Student: The target is a carrier domain-containing protein from the Microgenomates group.

Target sequence: MDKKSQIIKRLAEHIGVEPEDIDEDDAFLTDLHMNPMEMSDFVHSLTSLDLDVSHLNLAEIETIADLLEALGAVELS

Starting nanobody: QVQLVESGGGLVQAGGSLRLSCAASGFTSPPDEMYWYRQAPGKEREWVAAILPRFNWIEYADSVKGRFTISRDNAKNTVYLQMNSLKPEDTAVYYCYVYNGNRYWGQGTQVTVSA

A model of the two together, with the target as the first chain:
Amino acid sequence: MDKKSQIIKRLAEHIGVEPEDIDEDDAFLTDLHMNPMEMSDFVHSLTSLDLDVSHLNLAEIETIADLLEALGAVELS
Amino acid sequence: QVQLVESGGGLVQAGGSLRLSCAASGFTSPPDEMYWYRQAPGKEREWVAAILPRFNWIEYADSVKGRFTISRDNAKNTVYLQMNSLKPEDTAVYYCYVYNGNRYWGQGTQVTVSA
């Protein structure tokens, strides 16, 4: 399972939905209804996937795609 | 030993203002993330405001935007909530919540807004 898929699976577990119900263009606050504490808890949980979250600028991260790009977890093309 | 002490609550008439403080002690460095929550009787605790300086992020619940302002004083390890234009529906116990590798809750301070 690639990092993108692992991140999406972790997010789905965190908010209580199935991974296939998540769209990369979903916004964390407005589409997924995560408050900042829930967002922070999710972000910190990503360290278990060997991801460095310490330098994220969450004010610039609106969507799941934004987070994936910031973490370098995008698919190679 | 980490302690969070909220203060500044009280009884105020609608349209009034209060400033809540949350003094954090026992931390070796300023807390990474600070939040205000509130809980009205018979209701679930709800998030009100957040300040996450390391993530460059300040955010408010829709119900308080434009009326409440979260801020902090790093030198005093203190977070504030300035509450303006208060409404009876703002009546609740207000809790400070801090993350600094572990999660800590304060004891709460009562805010009562009378019509």

Tutor: All structures and binding outcomes here are computed predictions, not measurements.

Student: Is the Y35E+Y99D variant expected to keep, gain or lose binding?

Tutor: Likely to lose it, by a wide margin. Binder Y35 rests against target P36 and M37, and binder Y99 against target H44. With two acids there, no reliable complex emerges. Burying charge beside proline and methionine is probably costly, though the substitutions are not separated.

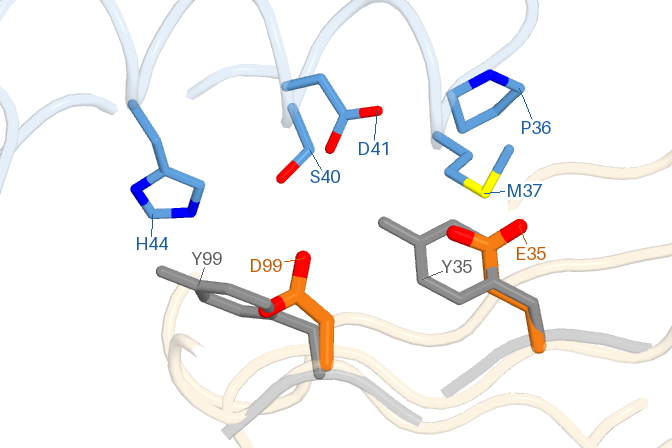
Y35E+Y99D is overlaid on the reference pose near target P36, M37 and H44, with old side chains gray, new ones orange and target residues blue. Dashes in these pictures mark polar contacts in a single prediction; some don't hold up in repeat predictions, and the text doesn't count them.

Student: Is R54V worth synthesizing for tighter binding?

Tutor: Probably not; predicted binding looks unchanged. Binder R54 only grazes target H44, S54 and L56, and valine still brushes L56, so there seems little to lose.

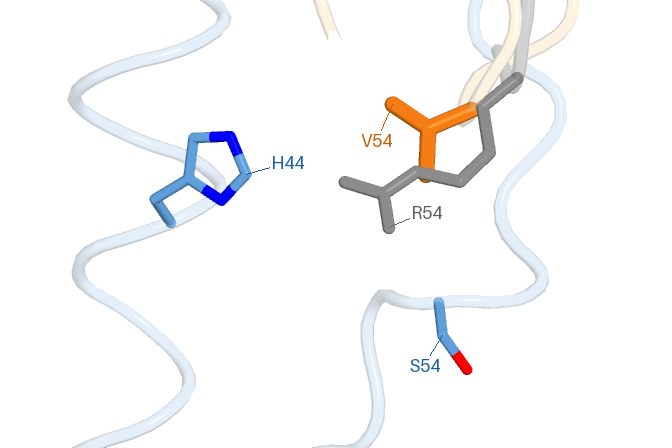
R54V is shown beside target H44 and S54.

Student: Tell me whether Y35H binds better or worse than the reference, still the starting design.

Tutor: Much worse, by prediction. The binder no longer docks convincingly. The smaller, more polar histidine may be a poor cover for target P36 and M37, where tyrosine sits.

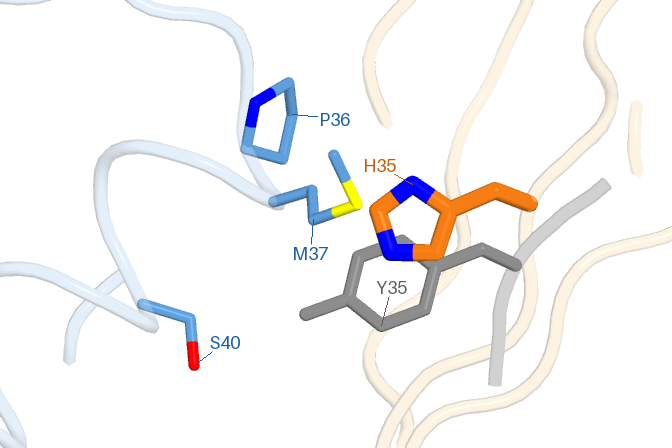
Y35H is shown with target P36, M37 and S40.

Student: I'm thinking about E33H+F55M. Worth it?

Tutor: Probably not; binding is predicted to fall sharply. Binder E33 hydrogen-bonds to target S40 and H44, while binder F55 lies against target V43, H44 and L58, making a backbone hydrogen bond with the last. The variant has no dependable pose, and either substitution could be responsible.

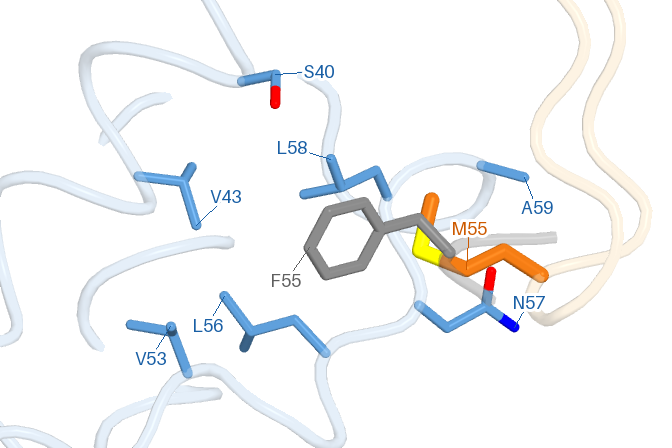
F55M is overlaid on the reference pose near target V43 and L58.

Student: Should N56G+R103I keep, gain or lose binding?

Tutor: A large loss is expected. Binder N56 touches target N57, and binder R103 forms a salt bridge with target D41. No convincing complex remains, perhaps because glycine loosens the CDR2 loop or because isoleucine cannot pair with the acid.

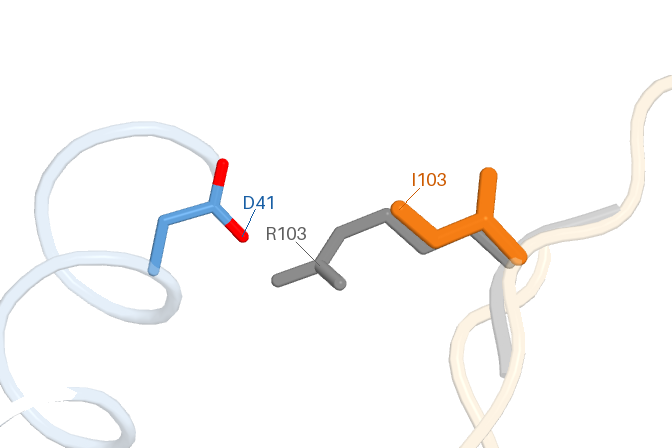
R103I is overlaid on the reference pose near target D41.

Student: Is Y99L worth making for tighter binding?

Tutor: Probably not; modelled binding stays about level. Leucine gives up tyrosine's contact with target H44 and finds no lasting replacement, suggesting that this CDR3 contact contributes little.

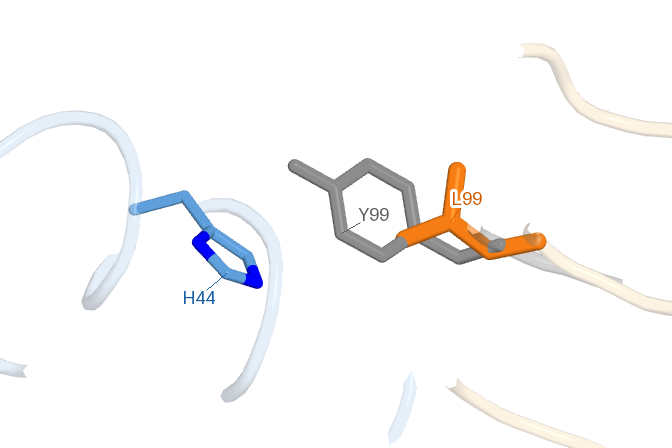
Y99L is shown near target H44.

Student: Does Y99F bind better or worse than the reference?

Tutor: Neither; the predictions are about equal. Without its hydroxyl, the ring only skims target H44, which again seems to matter little. Binder Y99 stays.

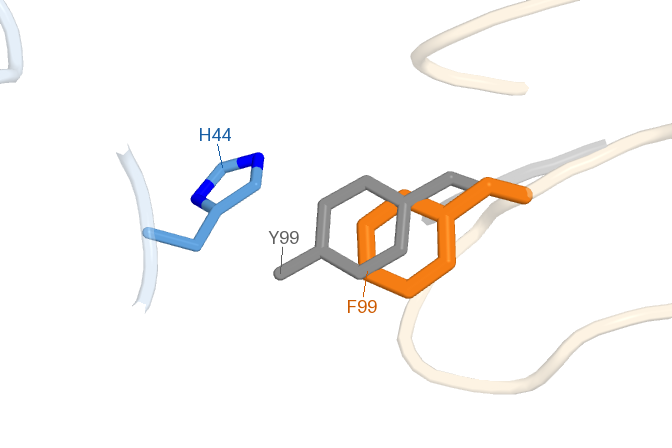
Y99F is shown near target H44.

Student: What about E59V? Worth it?

Tutor: Probably, yes. A gain in binding is predicted, and this becomes the reference. Binder E59 lies against target L29 and P36, whereas valine touches only P36. Both are nonpolar, so replacing a charge with a small hydrophobic group plausibly outweighs the lost contact.

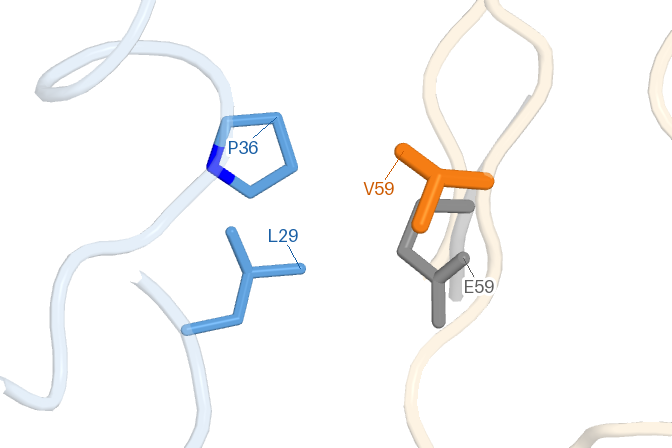
E59V is shown with target L29 and P36.

Student: Would you expect L52W to keep, gain or lose binding?

Tutor: Likely to lose it. Binder L52 hardly reaches target S40, while tryptophan presses against S40, V43, H44 and L58. However, binder F55 trades target H44 for V53, and binder W57 loses target A59. The bulky ring may disturb its CDR2 neighbours.

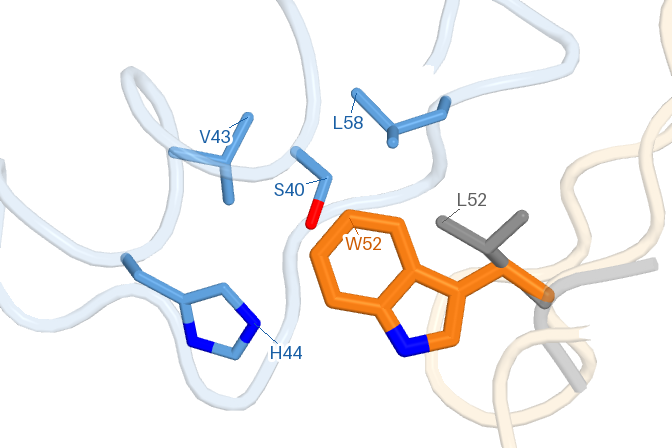
L52W is shown with target S40, V43, H44 and L58.

Student: Is R54Y worth synthesizing?

Tutor: Probably not; computed binding barely moves. In this reference, binder R54 hydrogen-bonds to target H44; tyrosine instead leans on H44 and S54. Binder F55 gains target S40, but binder E33 loses its hydrogen bond to target H44, so the changes may cancel.

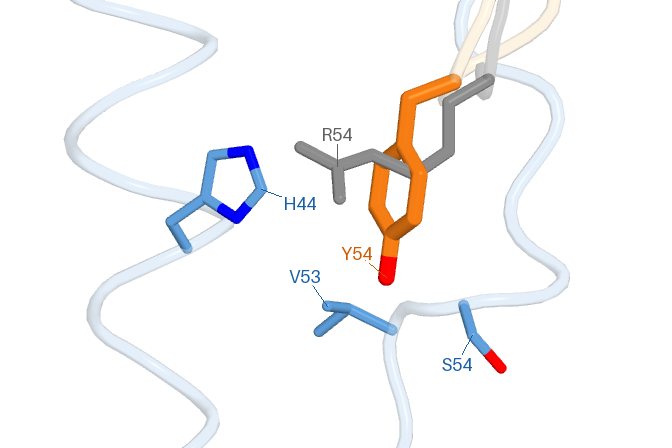
R54Y is shown with target H44, V53 and S54.

Student: Tell me whether Y35V+N56F leaves binding better or worse.

Tutor: Better, as modelled, and both carry forward. Binder V35 keeps target M37 but releases P36, and binder F56 rests on target N57 without asparagine's hydrogen bond. Binder E33 and W47 also gain target M37, although E33 loses its hydrogen bonds and approaches the like-charged target D41. Closer enclosure of the methionine may help, but neither substitution can be credited alone.

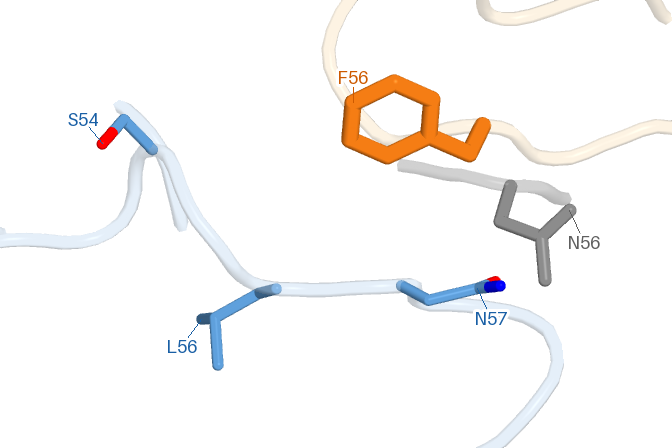
N56F is shown with target S54, L56 and N57.

Student: I'm considering F55M+W57R. Worth it?

Tutor: Probably not; a steep fall in binding is predicted. Binder F55 now covers target S40, V43, H44, V53 and L58, and binder W57 spans target L29, P36, M39, L58 and A59. Without these rings, no credible pose appears. Flexible methionine and charged arginine presumably fit this largely hydrophobic surface poorly as a pair.

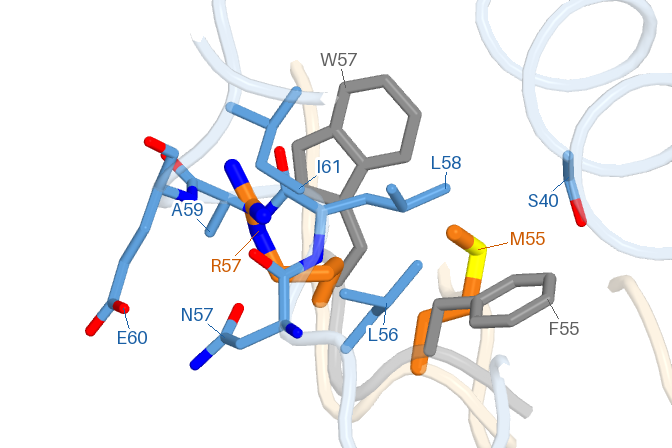
F55M+W57R is overlaid on the reference pose near target S40, L58 and A59.

Student: Is L52Y expected to keep, gain or lose binding?

Tutor: Likely to lose a great deal. Binder L52 now sits against target P36 and M37, and with tyrosine the placement becomes uncertain. As with tryptophan, an aromatic ring may be too large here.

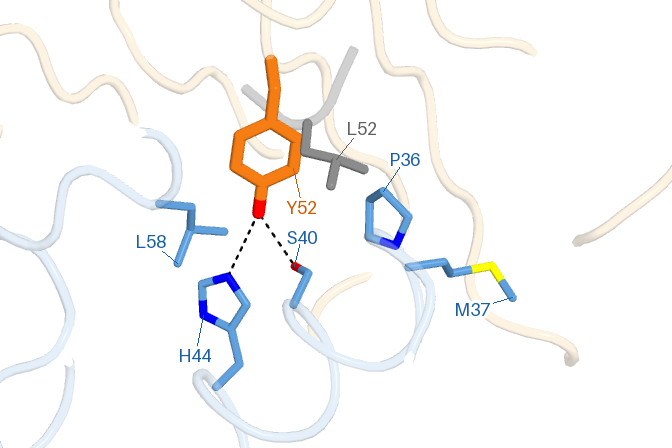
L52Y is shown with target P36, M37 and S40.

Student: Is V35S worth making for tighter binding?

Tutor: No, it is predicted to bind far worse. Serine loses valine's hold on target M37, and binder W47 slips off that residue too. New contacts nearby, including binder A50 with target P36, do not compensate. The methionine appears to need a hydrophobic partner.

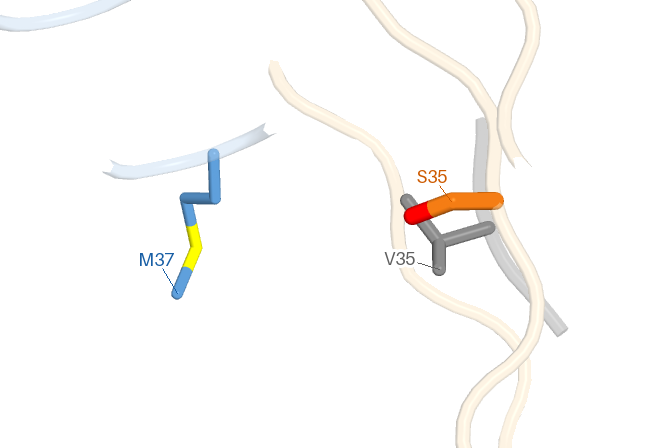
V35S is shown beside target M37.

Student: Does R54K bind better or worse than the reference?

Tutor: Neither; expected binding is about equal. Lysine keeps the charge but loses arginine's hydrogen bond to target H44, only brushing H44 and L56. That bond seems dispensable, though binder R54 stays.

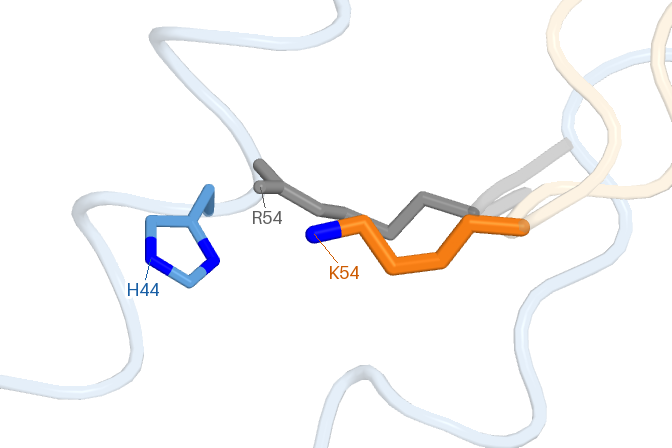
R54K is shown beside target H44.

Student: How about R54Y on the current reference? Worth it?

Tutor: Probably not; this time predicted binding drops heavily. Tyrosine keeps a hydrogen bond to target H44 and adds V43, V53, S54 and L58. But binder F55 loses target S40 and V43, and binder E33 loses target M37. The new ring may compete with binder F55, so a substitution that is neutral in one background can hurt in another.

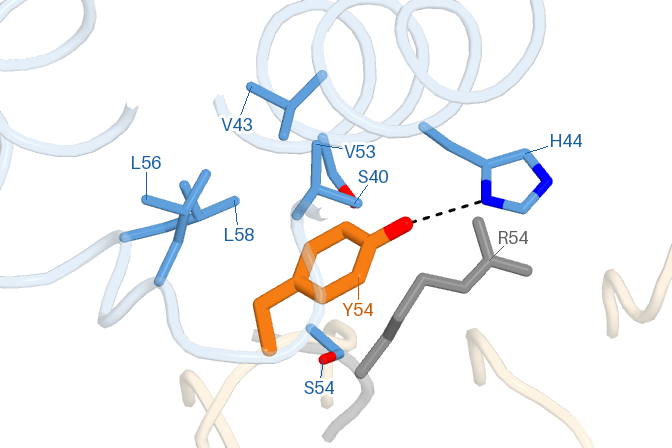
R54Y is shown with target V43, H44, V53, S54 and L58.

Student: Should E33W+V35Y keep, gain or lose binding?

Tutor: A large loss is predicted. Binder E33 and V35 both touch target M37, and enlarging them leaves no trustworthy pose, despite removing the acid near target D41. Tyrosine is tolerated earlier, so tryptophan or the combined bulk is the likelier cause.

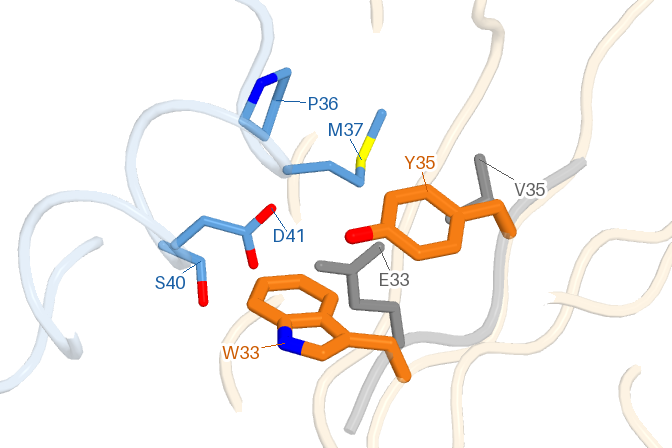
E33W+V35Y is overlaid on the reference pose near target P36, M37, S40 and D41.

Student: Is W57F worth synthesizing?

Tutor: No, modelled binding is much weaker. Phenylalanine retains target P36, M39, L58 and A59 but no longer reaches L29. The larger indole probably fills this site better, though that lost contact hardly explains so large a drop.

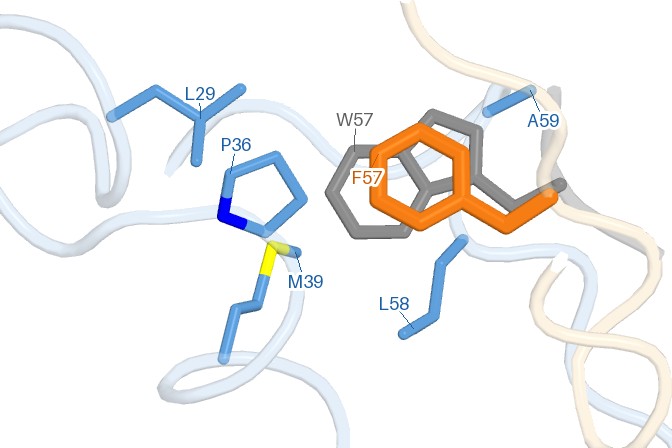
W57F is shown with target L29, P36, M39, L58 and A59.

Student: Tell me whether L52I binds better or worse than the reference.

Tutor: Better, by prediction, so it is kept. Leucine touches target P36 and M37, whereas isoleucine touches P36 and S40. Branching nearer the backbone may improve the fit against this helix without adding bulk.

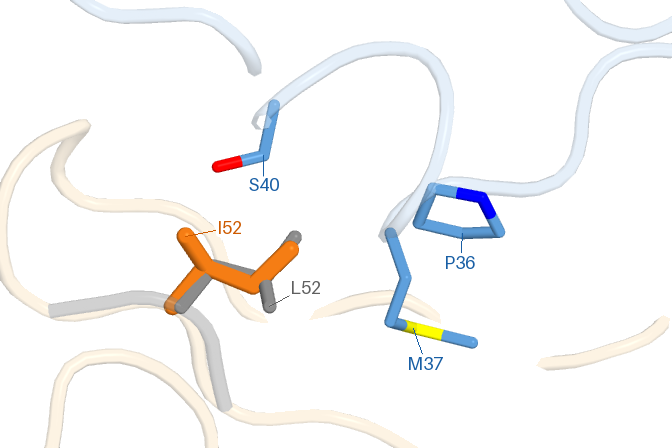
L52I is shown with target P36, M37 and S40.

Student: Which design is best overall?

Tutor: The one carrying Y35V+L52I+N56F+E59V, which has a confidently modelled interface and is predicted to bind far better than the start.

Its sequence: QVQLVESGGGLVQAGGSLRLSCAASGFTSPPDEMVWYRQAPGKEREWVAAIIPRFFWIVYADSVKGRFTISRDNAKNTVYLQMNSLKPEDTAVYYCYVYNGNRYWGQGTQVTVSA

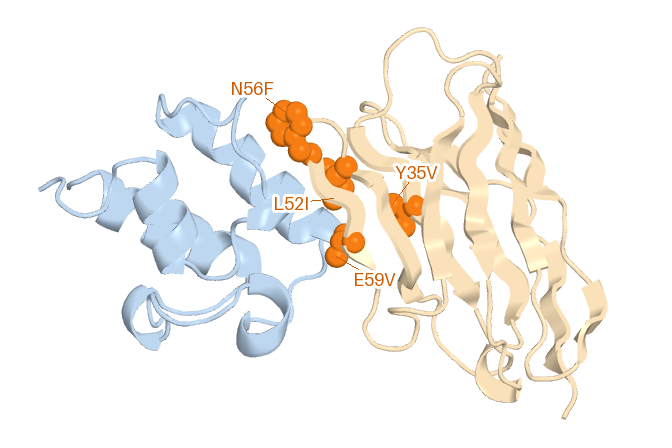
The final complex shows the target in pale blue and the binder in pale orange, with substituted side chains as orange spheres.

Student: What does this target want from a binder?

Tutor: The predictions favor a largely hydrophobic face built around CDR2. Binder F55 covers the patch around target V43 and L58 and bonds to the L58 backbone, while binder W57 fills the site around target L29, P36 and M39. Both rings are best kept, though only tryptophan is tested alone.

Around them, compact nonpolar side chains are favored: binder V35 against target M37, and binder I52 and V59 against target P36. Binder F56 accompanies a gain, but its own share is unknown. Binder position 99 looks permissive in the starting design, and position 54 shows no gain from any substitution tried.

The predictions argue against polar or charged residues at binder position 35, aromatic rings at 52, a smaller ring at 57, and extra contacts that come at the expense of binder F55 or W57.